# Side-chain preferences of a minibinder against an S24 family peptidase

The target is an S24 family peptidase from Enterobacterales.

Target sequence: MLNVALSAGSGSCELEESSEYALAFRRYYLHKMGVPEKAAKLVKVRGQSMEPTLHDGDVVGVNTLDTTIRDGKTYAICQSDLLRVKTLIATPSSVIIRSINRDEYPDEVIDRETFKKNVTVIGRVFWSSHSW

Starting binder sequence: GAEERERLLDELEAAYDLLVERAMRRPEVREALLRKYRENPRYRFWVDEELVDSELGARLIAFYVLYYEIKEEHPGATIEEAIAELRRRARELE

Predicted starting complex, target first:
Amino acid sequence: MLNVALSAGSGSCELEESSEYALAFRRYYLHKMGVPEKAAKLVKVRGQSMEPTLHDGDVVGVNTLDTTIRDGKTYAICQSDLLRVKTLIATPSSVIIRSINRDEYPDEVIDRETFKKNVTVIGRVFWSSHSW
Amino acid sequence: GAEERERLLDELEAAYDLLVERAMRRPEVREALLRKYRENPRYRFWVDEELVDSELGARLIAFYVLYYEIKEEHPGATIEEAIAELRRRARELE
């Protein structure tokens, strides 16, 4: 279970290092991806629900300006104070919260009004790396 | 100060950009970087699905591999020292 990470450099920097090289990585990557630095947040993945794509301990970069659901894309969401990293699919009547590890984590189907009231889309995941 | 540090960070970014550009223009260097990524779990990162098999995705992979190679070879390097090393490598690919 992850809390929402709101620091641009602390999560990733703590896991890799807090050196000048970490600043270069962040700056180059955000610039090439077109993500404003202040909009980028780091979120640590916990658990196995997004395997094999994302593993426990991985860090994902989240663009908090990109909160409109595009079907099949991965988002960080806050649901009942739980930070989750999931694939989202919007239908006319519902939002499907999908884990990549579907055999063990079935789809959660939530009507759009309930989703709107109870789930905050933090932003779209645009990057990840191993976190040792 | 803050202005000097920002200028150095801009310069460092430009040095990486030049090195990546030159590395990607040479097929043998490009392939070596992509192979290092595929063969070494430490370099792996998830590239946005829109970038899979794209030129931008390949450039980001190359940047990631080069970033970690220089970090490992020059631990504790200052921004100025990193810029110098990146420029030296870029000259070798000119």

All structures and outcomes are computed rather than measured, with each effect judged by how one modelled interface scores against another.

## The binder's central loop

The first trial, p.Glu50Trp/p.Ala77Met/p.Ile79Phe, scores below the parent, meaning the best design so far. In the parent, loop residue Glu50 forms salt bridges with target Arg70 and Lys73, loop residue Ala77 rests on target Tyr21, and Ile79 of helix 4 meets target Glu20. The variant has no reliable pose. Lost charge pairing and added bulk are both plausible causes, but they cannot be separated.

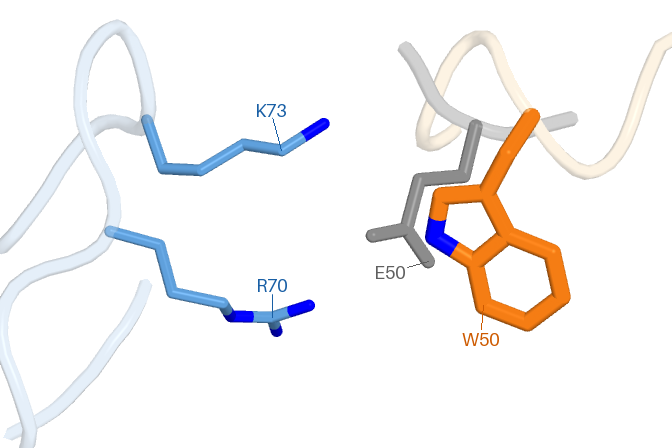
The p.Glu50Trp swap near target Arg70 and Lys73, with the old side chain gray, the new one orange and target residues blue. Throughout, dashed lines are the polar contacts of just the one model drawn; the description keeps to bonds found in a majority of the models.

With p.Leu51Tyr, the design scores above the parent and replaces it. The leucine lay against target Met33. Tyrosine reaches target Val35, Arg124 and Phe126 and hydrogen-bonds to Asn63 and Asp66, suggesting that this site suits a ring with a polar tip. Elsewhere, binder Arg5 and Arg44 gain salt bridges to target Glu20 and Asp58, respectively.

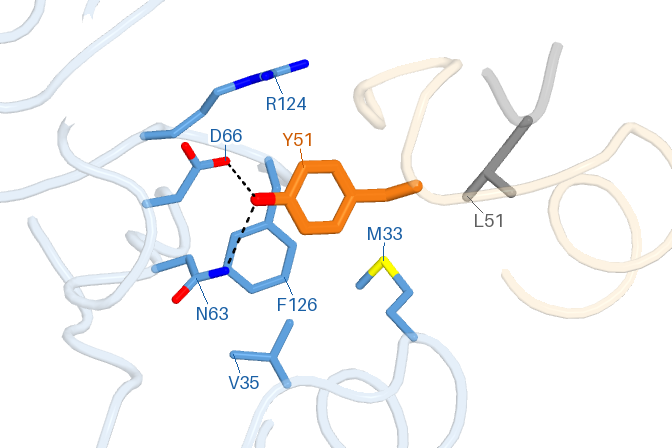
The p.Leu51Tyr swap among target Met33, Val35, Asn63, Asp66, Arg124 and Phe126, with the old binder laid onto the new pose.

The loop swap p.Arg42Leu scores below the parent. Arginine lies against target Trp132, whereas leucine only grazes His130. A long, positively charged side chain can pair favorably with an aromatic face, which may be what leucine fails to reproduce.

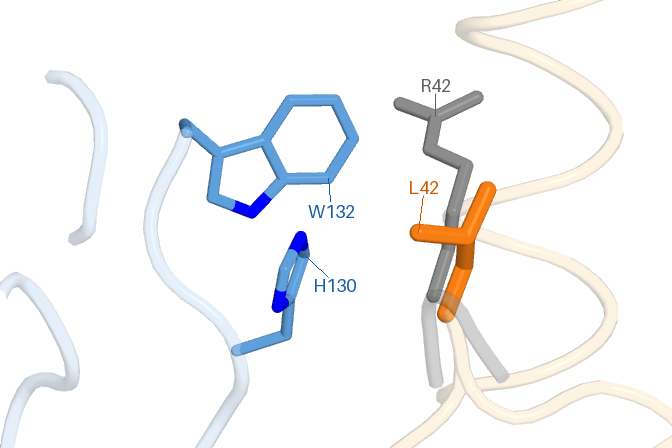
The p.Arg42Leu swap near target His130 and Trp132.

## Contacts from helices 1 and 3

In helix 3, p.Leu56Ala gives a design that scores below the parent. Leucine packs against target Lys32, while alanine keeps no stable contact, probably because it is too short. Binder Glu13 also loses its salt bridge to target Arg27.

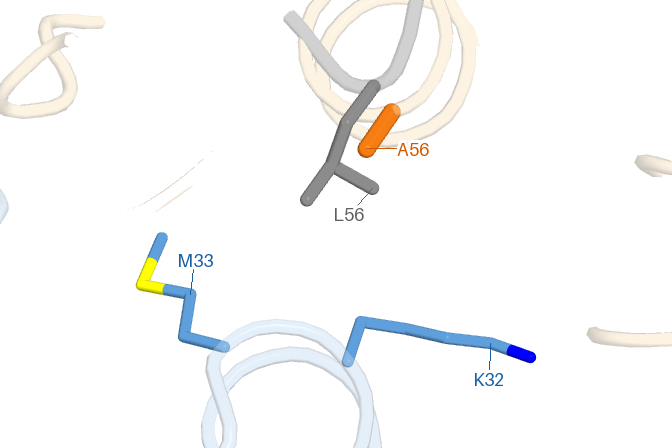
The p.Leu56Ala swap near target Lys32 and Met33.

One turn along, p.Leu60Thr scores far below the parent. Leu60 nestles among target Tyr28, Tyr29, Lys32 and Met33, and its backbone hydrogen-bonds to Tyr29. With threonine, the binder cannot be placed with confidence. A shorter, partly polar side chain probably fills this largely hydrophobic patch poorly.

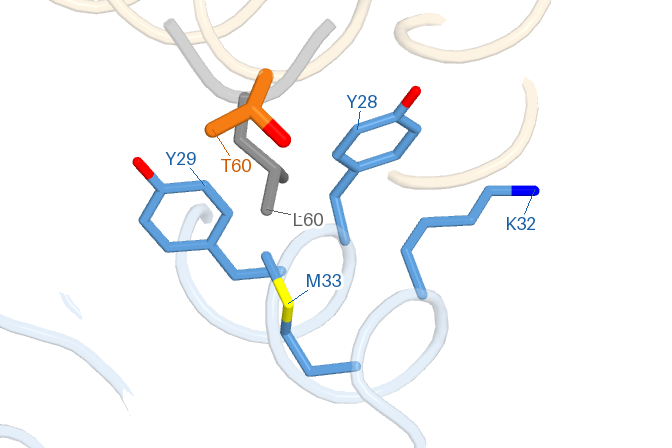
The p.Leu60Thr swap among target Tyr28, Tyr29, Lys32 and Met33.

The charge reversal p.Arg5Glu, in helix 1, also scores far below the parent. Arg5 pairs with target Glu20, and the variant has no dependable pose. Replacing attraction with repulsion between two acids is a likely explanation.

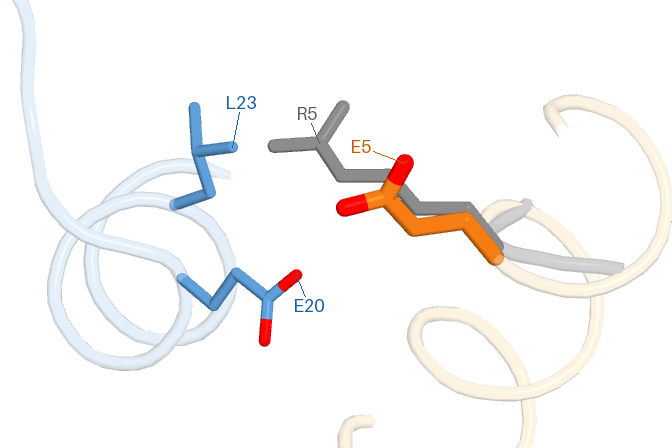
The p.Arg5Glu swap near target Glu20 and Leu23, with the variant laid onto the earlier design's pose.

Back in helix 3, p.Leu60Val scores far below the parent, and the contacts around target Tyr29 again give way to an uncertain pose. Valine is nonpolar, so polarity alone is unlikely to explain the threonine result. Both residues are shorter than leucine and branch at the beta carbon, which limits reach and suits a helix less well.

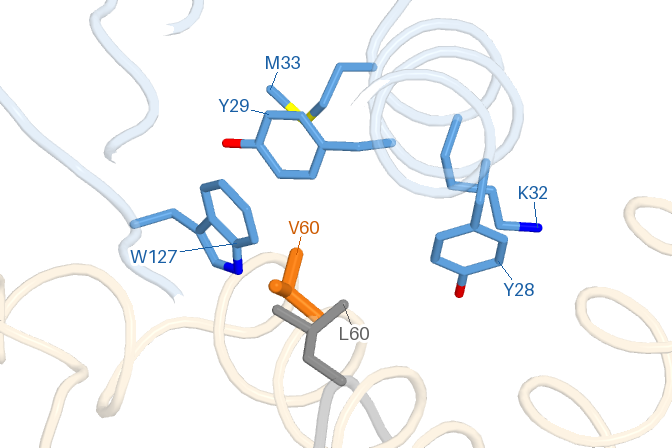
The p.Leu60Val swap near target Tyr28, Tyr29, Lys32, Met33 and Trp127.

The combination p.Asp17Met/p.Arg59His/p.Phe63Tyr scores above the parent, and all three swaps carry forward. In helix 1, Asp17 touched target Tyr28 and formed a salt bridge with Lys32; methionine instead packs against both Tyr28 and Tyr29. In helix 3, position 59 has no lasting contact before or after, while position 63 moves from target Phe25, Tyr28 and Tyr29 to Ala24 and Tyr29.

The pose shifts, and binder Arg5 loses its bridge to target Glu20, so that pairing is not needed in every arrangement. Nonpolar cover for the target's tyrosines may help, but no single swap can take the credit.

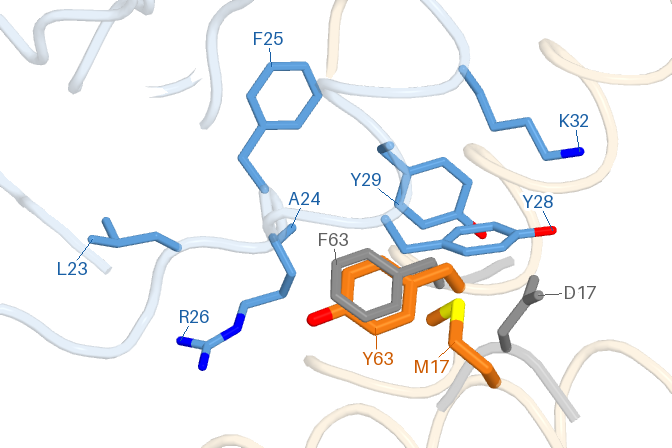
The p.Phe63Tyr and p.Asp17Met swaps near target Ala24, Phe25, Tyr28, Tyr29 and Lys32.

## The loop and its flanking helices

Taken together, p.Glu6Ala/p.Glu13Pro/p.Val47Leu score below the parent. In helix 1, position 6 loses faint contacts with target Met1 and Arg27. Glu13 had packed against target Arg26 and hydrogen-bonded to the backbone of Arg27 and Tyr28, whereas proline only meets Ala24. Loop position 47 brushes target Phe126 and Trp127 with either side chain. Proline is a reasonable suspect, since it removes those bonds and tends to disrupt helices, but it is not tested alone.

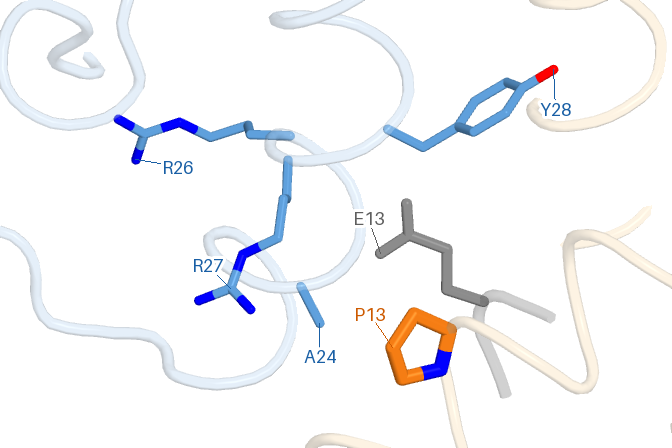
The p.Glu13Pro swap near target Ala24, Arg26, Arg27 and Tyr28.

The next trial, p.Phe45Asn/p.Asp48Trp/p.Tyr63Lys, scores far below the parent. In the parent's loop, Phe45 packs against target Trp127, while Asp48 forms a salt bridge with Arg124 and a backbone hydrogen bond with Phe126. Binder Tyr63 rests on target Ala24 and Tyr29. No credible pose remains, perhaps because two aromatic rings and a charge pair disappear at once.

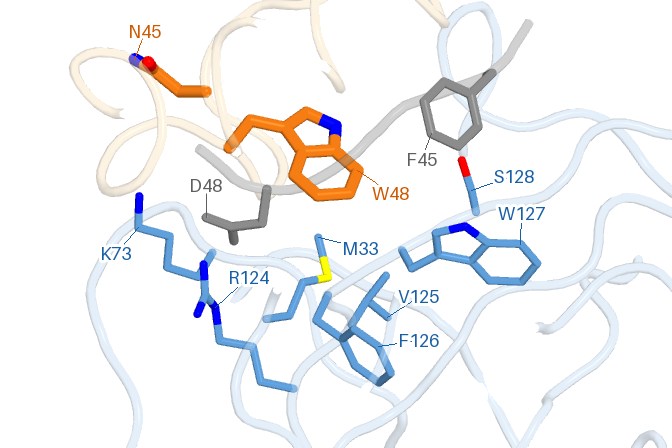
The p.Asp48Trp and p.Phe45Asn swaps near target Arg124, Phe126, Trp127 and Ser128.

In helix 1, p.Leu9Met scores far below the parent. Leu9 touches target Met1, and the variant's placement is uncertain. That modest contact does not explain so large an effect from a conservative swap.

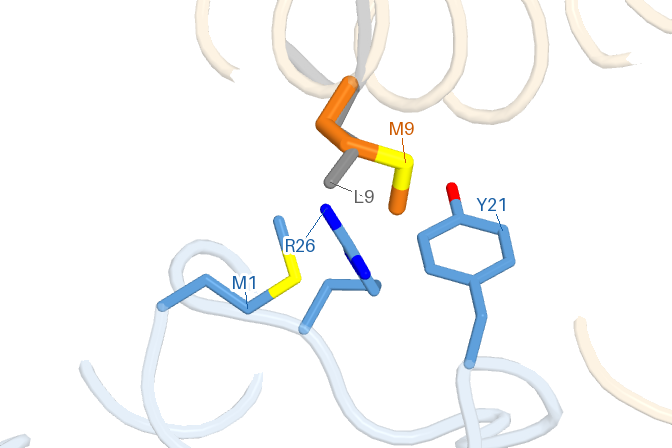
The p.Leu9Met swap near target Met1, Tyr21 and Arg26, with the variant laid onto the earlier design's pose.

With p.Arg42Lys/p.Tyr51Asp/p.Tyr63Asp, the design scores far below the parent and lacks a trustworthy pose. Arg42 had rested on target Trp132 and bonded through its backbone to His130, and Tyr63 had covered target Ala24 and Tyr29. Tyr51 had combined packing with hydrogen bonds to target Asn63 and Asp66. Aspartate cannot replace either ring, and at position 51 it might repel target Asp66, though the individual effects are unknown.

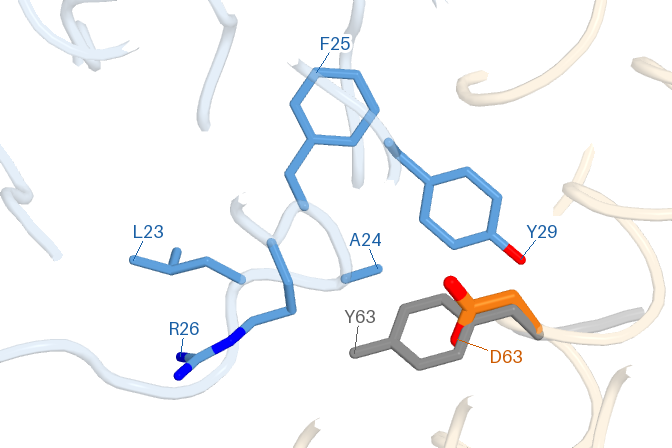
The p.Tyr63Asp swap near target Ala24, Phe25 and Tyr29, with the variant laid onto the earlier design's pose.

## Around target Arg26 and Tyr29

The swap p.Leu60Met scores about level with the parent and is not kept. Leucine here contacts target Phe25, Tyr29 and Met33, while methionine retains only Tyr29. Binder His59 gains contacts with target Tyr28 and Tyr29, possibly offsetting losses in the loop at Arg44 and Phe45. The tolerance of methionine fits a need for nonpolar reach without beta branching.

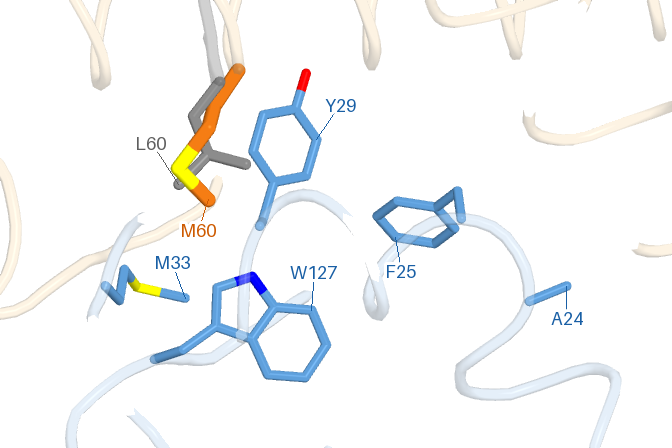
The p.Leu60Met swap near target Phe25, Tyr29, Met33 and Trp127.

After p.Met17Leu, the design scores above the parent and takes its place. Both side chains pack against target Tyr28 and Tyr29, so the contacts do not account for the gain. The less flexible leucine may simply sit more snugly against the rings.

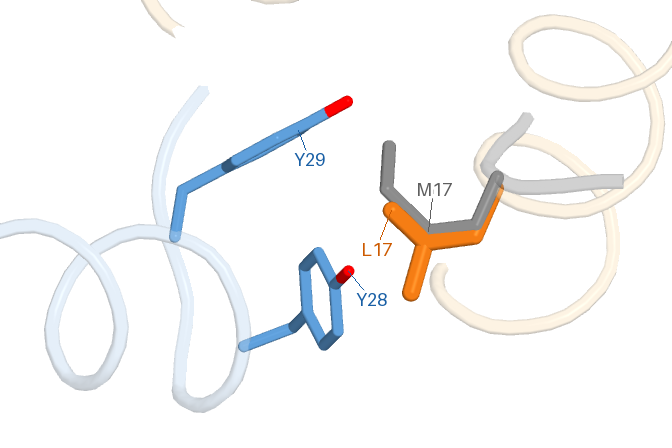
The p.Met17Leu swap beside target Tyr28 and Tyr29.

The variant carrying p.Leu9Asn scores far below the parent. Leu9 now lies against target Arg26, and asparagine leaves the pose unresolved. Since nonpolar methionine also fared badly, leucine's particular shape may matter, perhaps in positioning helix 1.

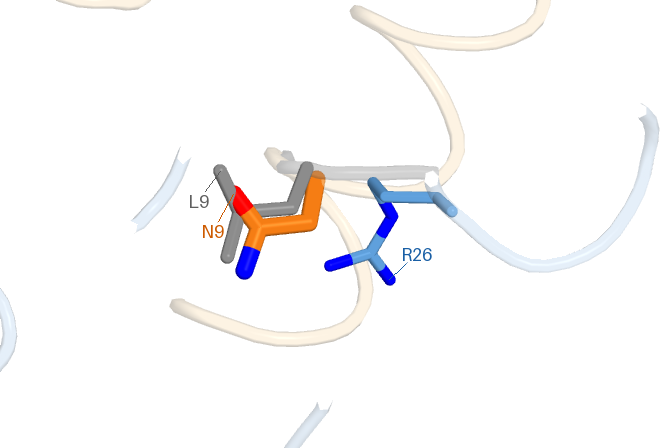
The p.Leu9Asn swap near target Arg26, with the variant laid onto the earlier design's pose.

The swap p.Leu60Tyr scores below the parent. Tyrosine keeps the contact with target Tyr29 and trades Phe25 for packing and a hydrogen bond with Trp127. Meanwhile, binder Phe45 loses target Trp127, and binder Tyr63 loses target Ala24. The larger ring may displace its neighbors, costing more than the new bond provides.

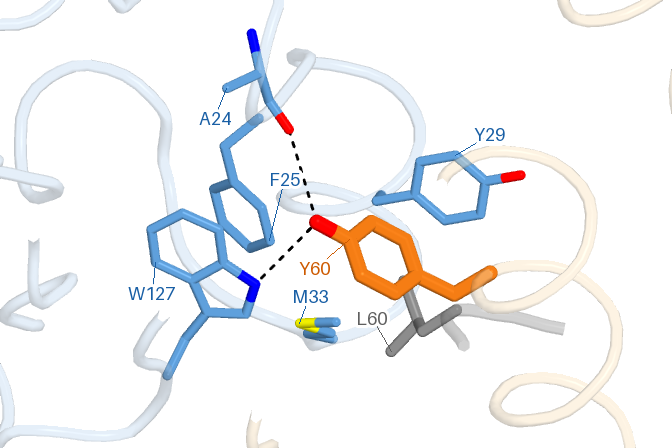
The p.Leu60Tyr swap near target Ala24, Phe25, Tyr29, Met33 and Trp127.

## The interface as a whole

The best design carries p.Asp17Leu/p.Leu51Tyr/p.Arg59His/p.Phe63Tyr. It scores far above the starting design, and its interface is predicted with confidence.

Final binder sequence: GAEERERLLDELEAAYLLLVERAMRRPEVREALLRKYRENPRYRFWVDEEYVDSELGAHLIAYYVLYYEIKEEHPGATIEEAIAELRRRARELE

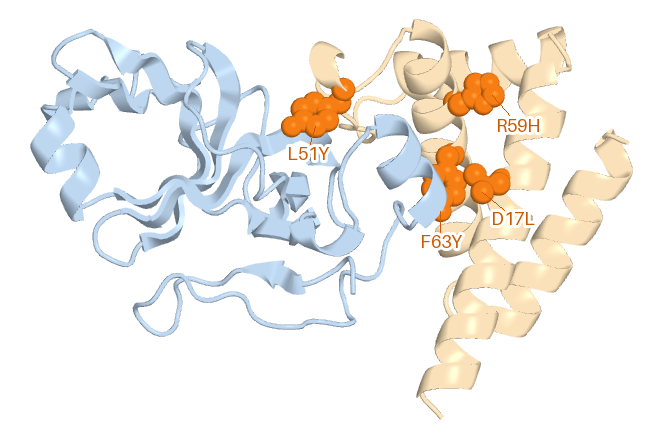
The final complex, with the target pale blue, the binder pale orange and side chains that differ from the start as orange spheres.

The predictions favor nonpolar cover for the target's Phe25, Tyr28 and Tyr29, supplied by leucines at binder positions 17, 56 and 60. Position 60 is selective: methionine is tolerated, tyrosine does worse, and threonine and valine do far worse. Binder Tyr63 adds packing and a hydrogen bond to the backbone of target Ala24, although its contribution is never isolated.

In the loop, the predictions favor Tyr51, which packs against target Phe126 while bonding to Asn63 and Asp66, and Arg42 against target Trp132. Binder Phe45 and Trp46 cover target Trp127, and the backbones of Trp46 and Asp48 pair with the target's strand.

Acidic side chains meet the target's basic patches: binder Glu6, Asp10 and Glu13 face Arg26 and Arg27, while Asp48 and Glu50 face the cluster of Arg70, Lys73 and Arg124. Support for these charges comes only from modelled contacts and combined swaps. The predictions argue against replacing binder Leu9, placing an acid at position 5 near target Glu20, shortening the leucines of helix 3, or adding bulk that crowds existing contacts.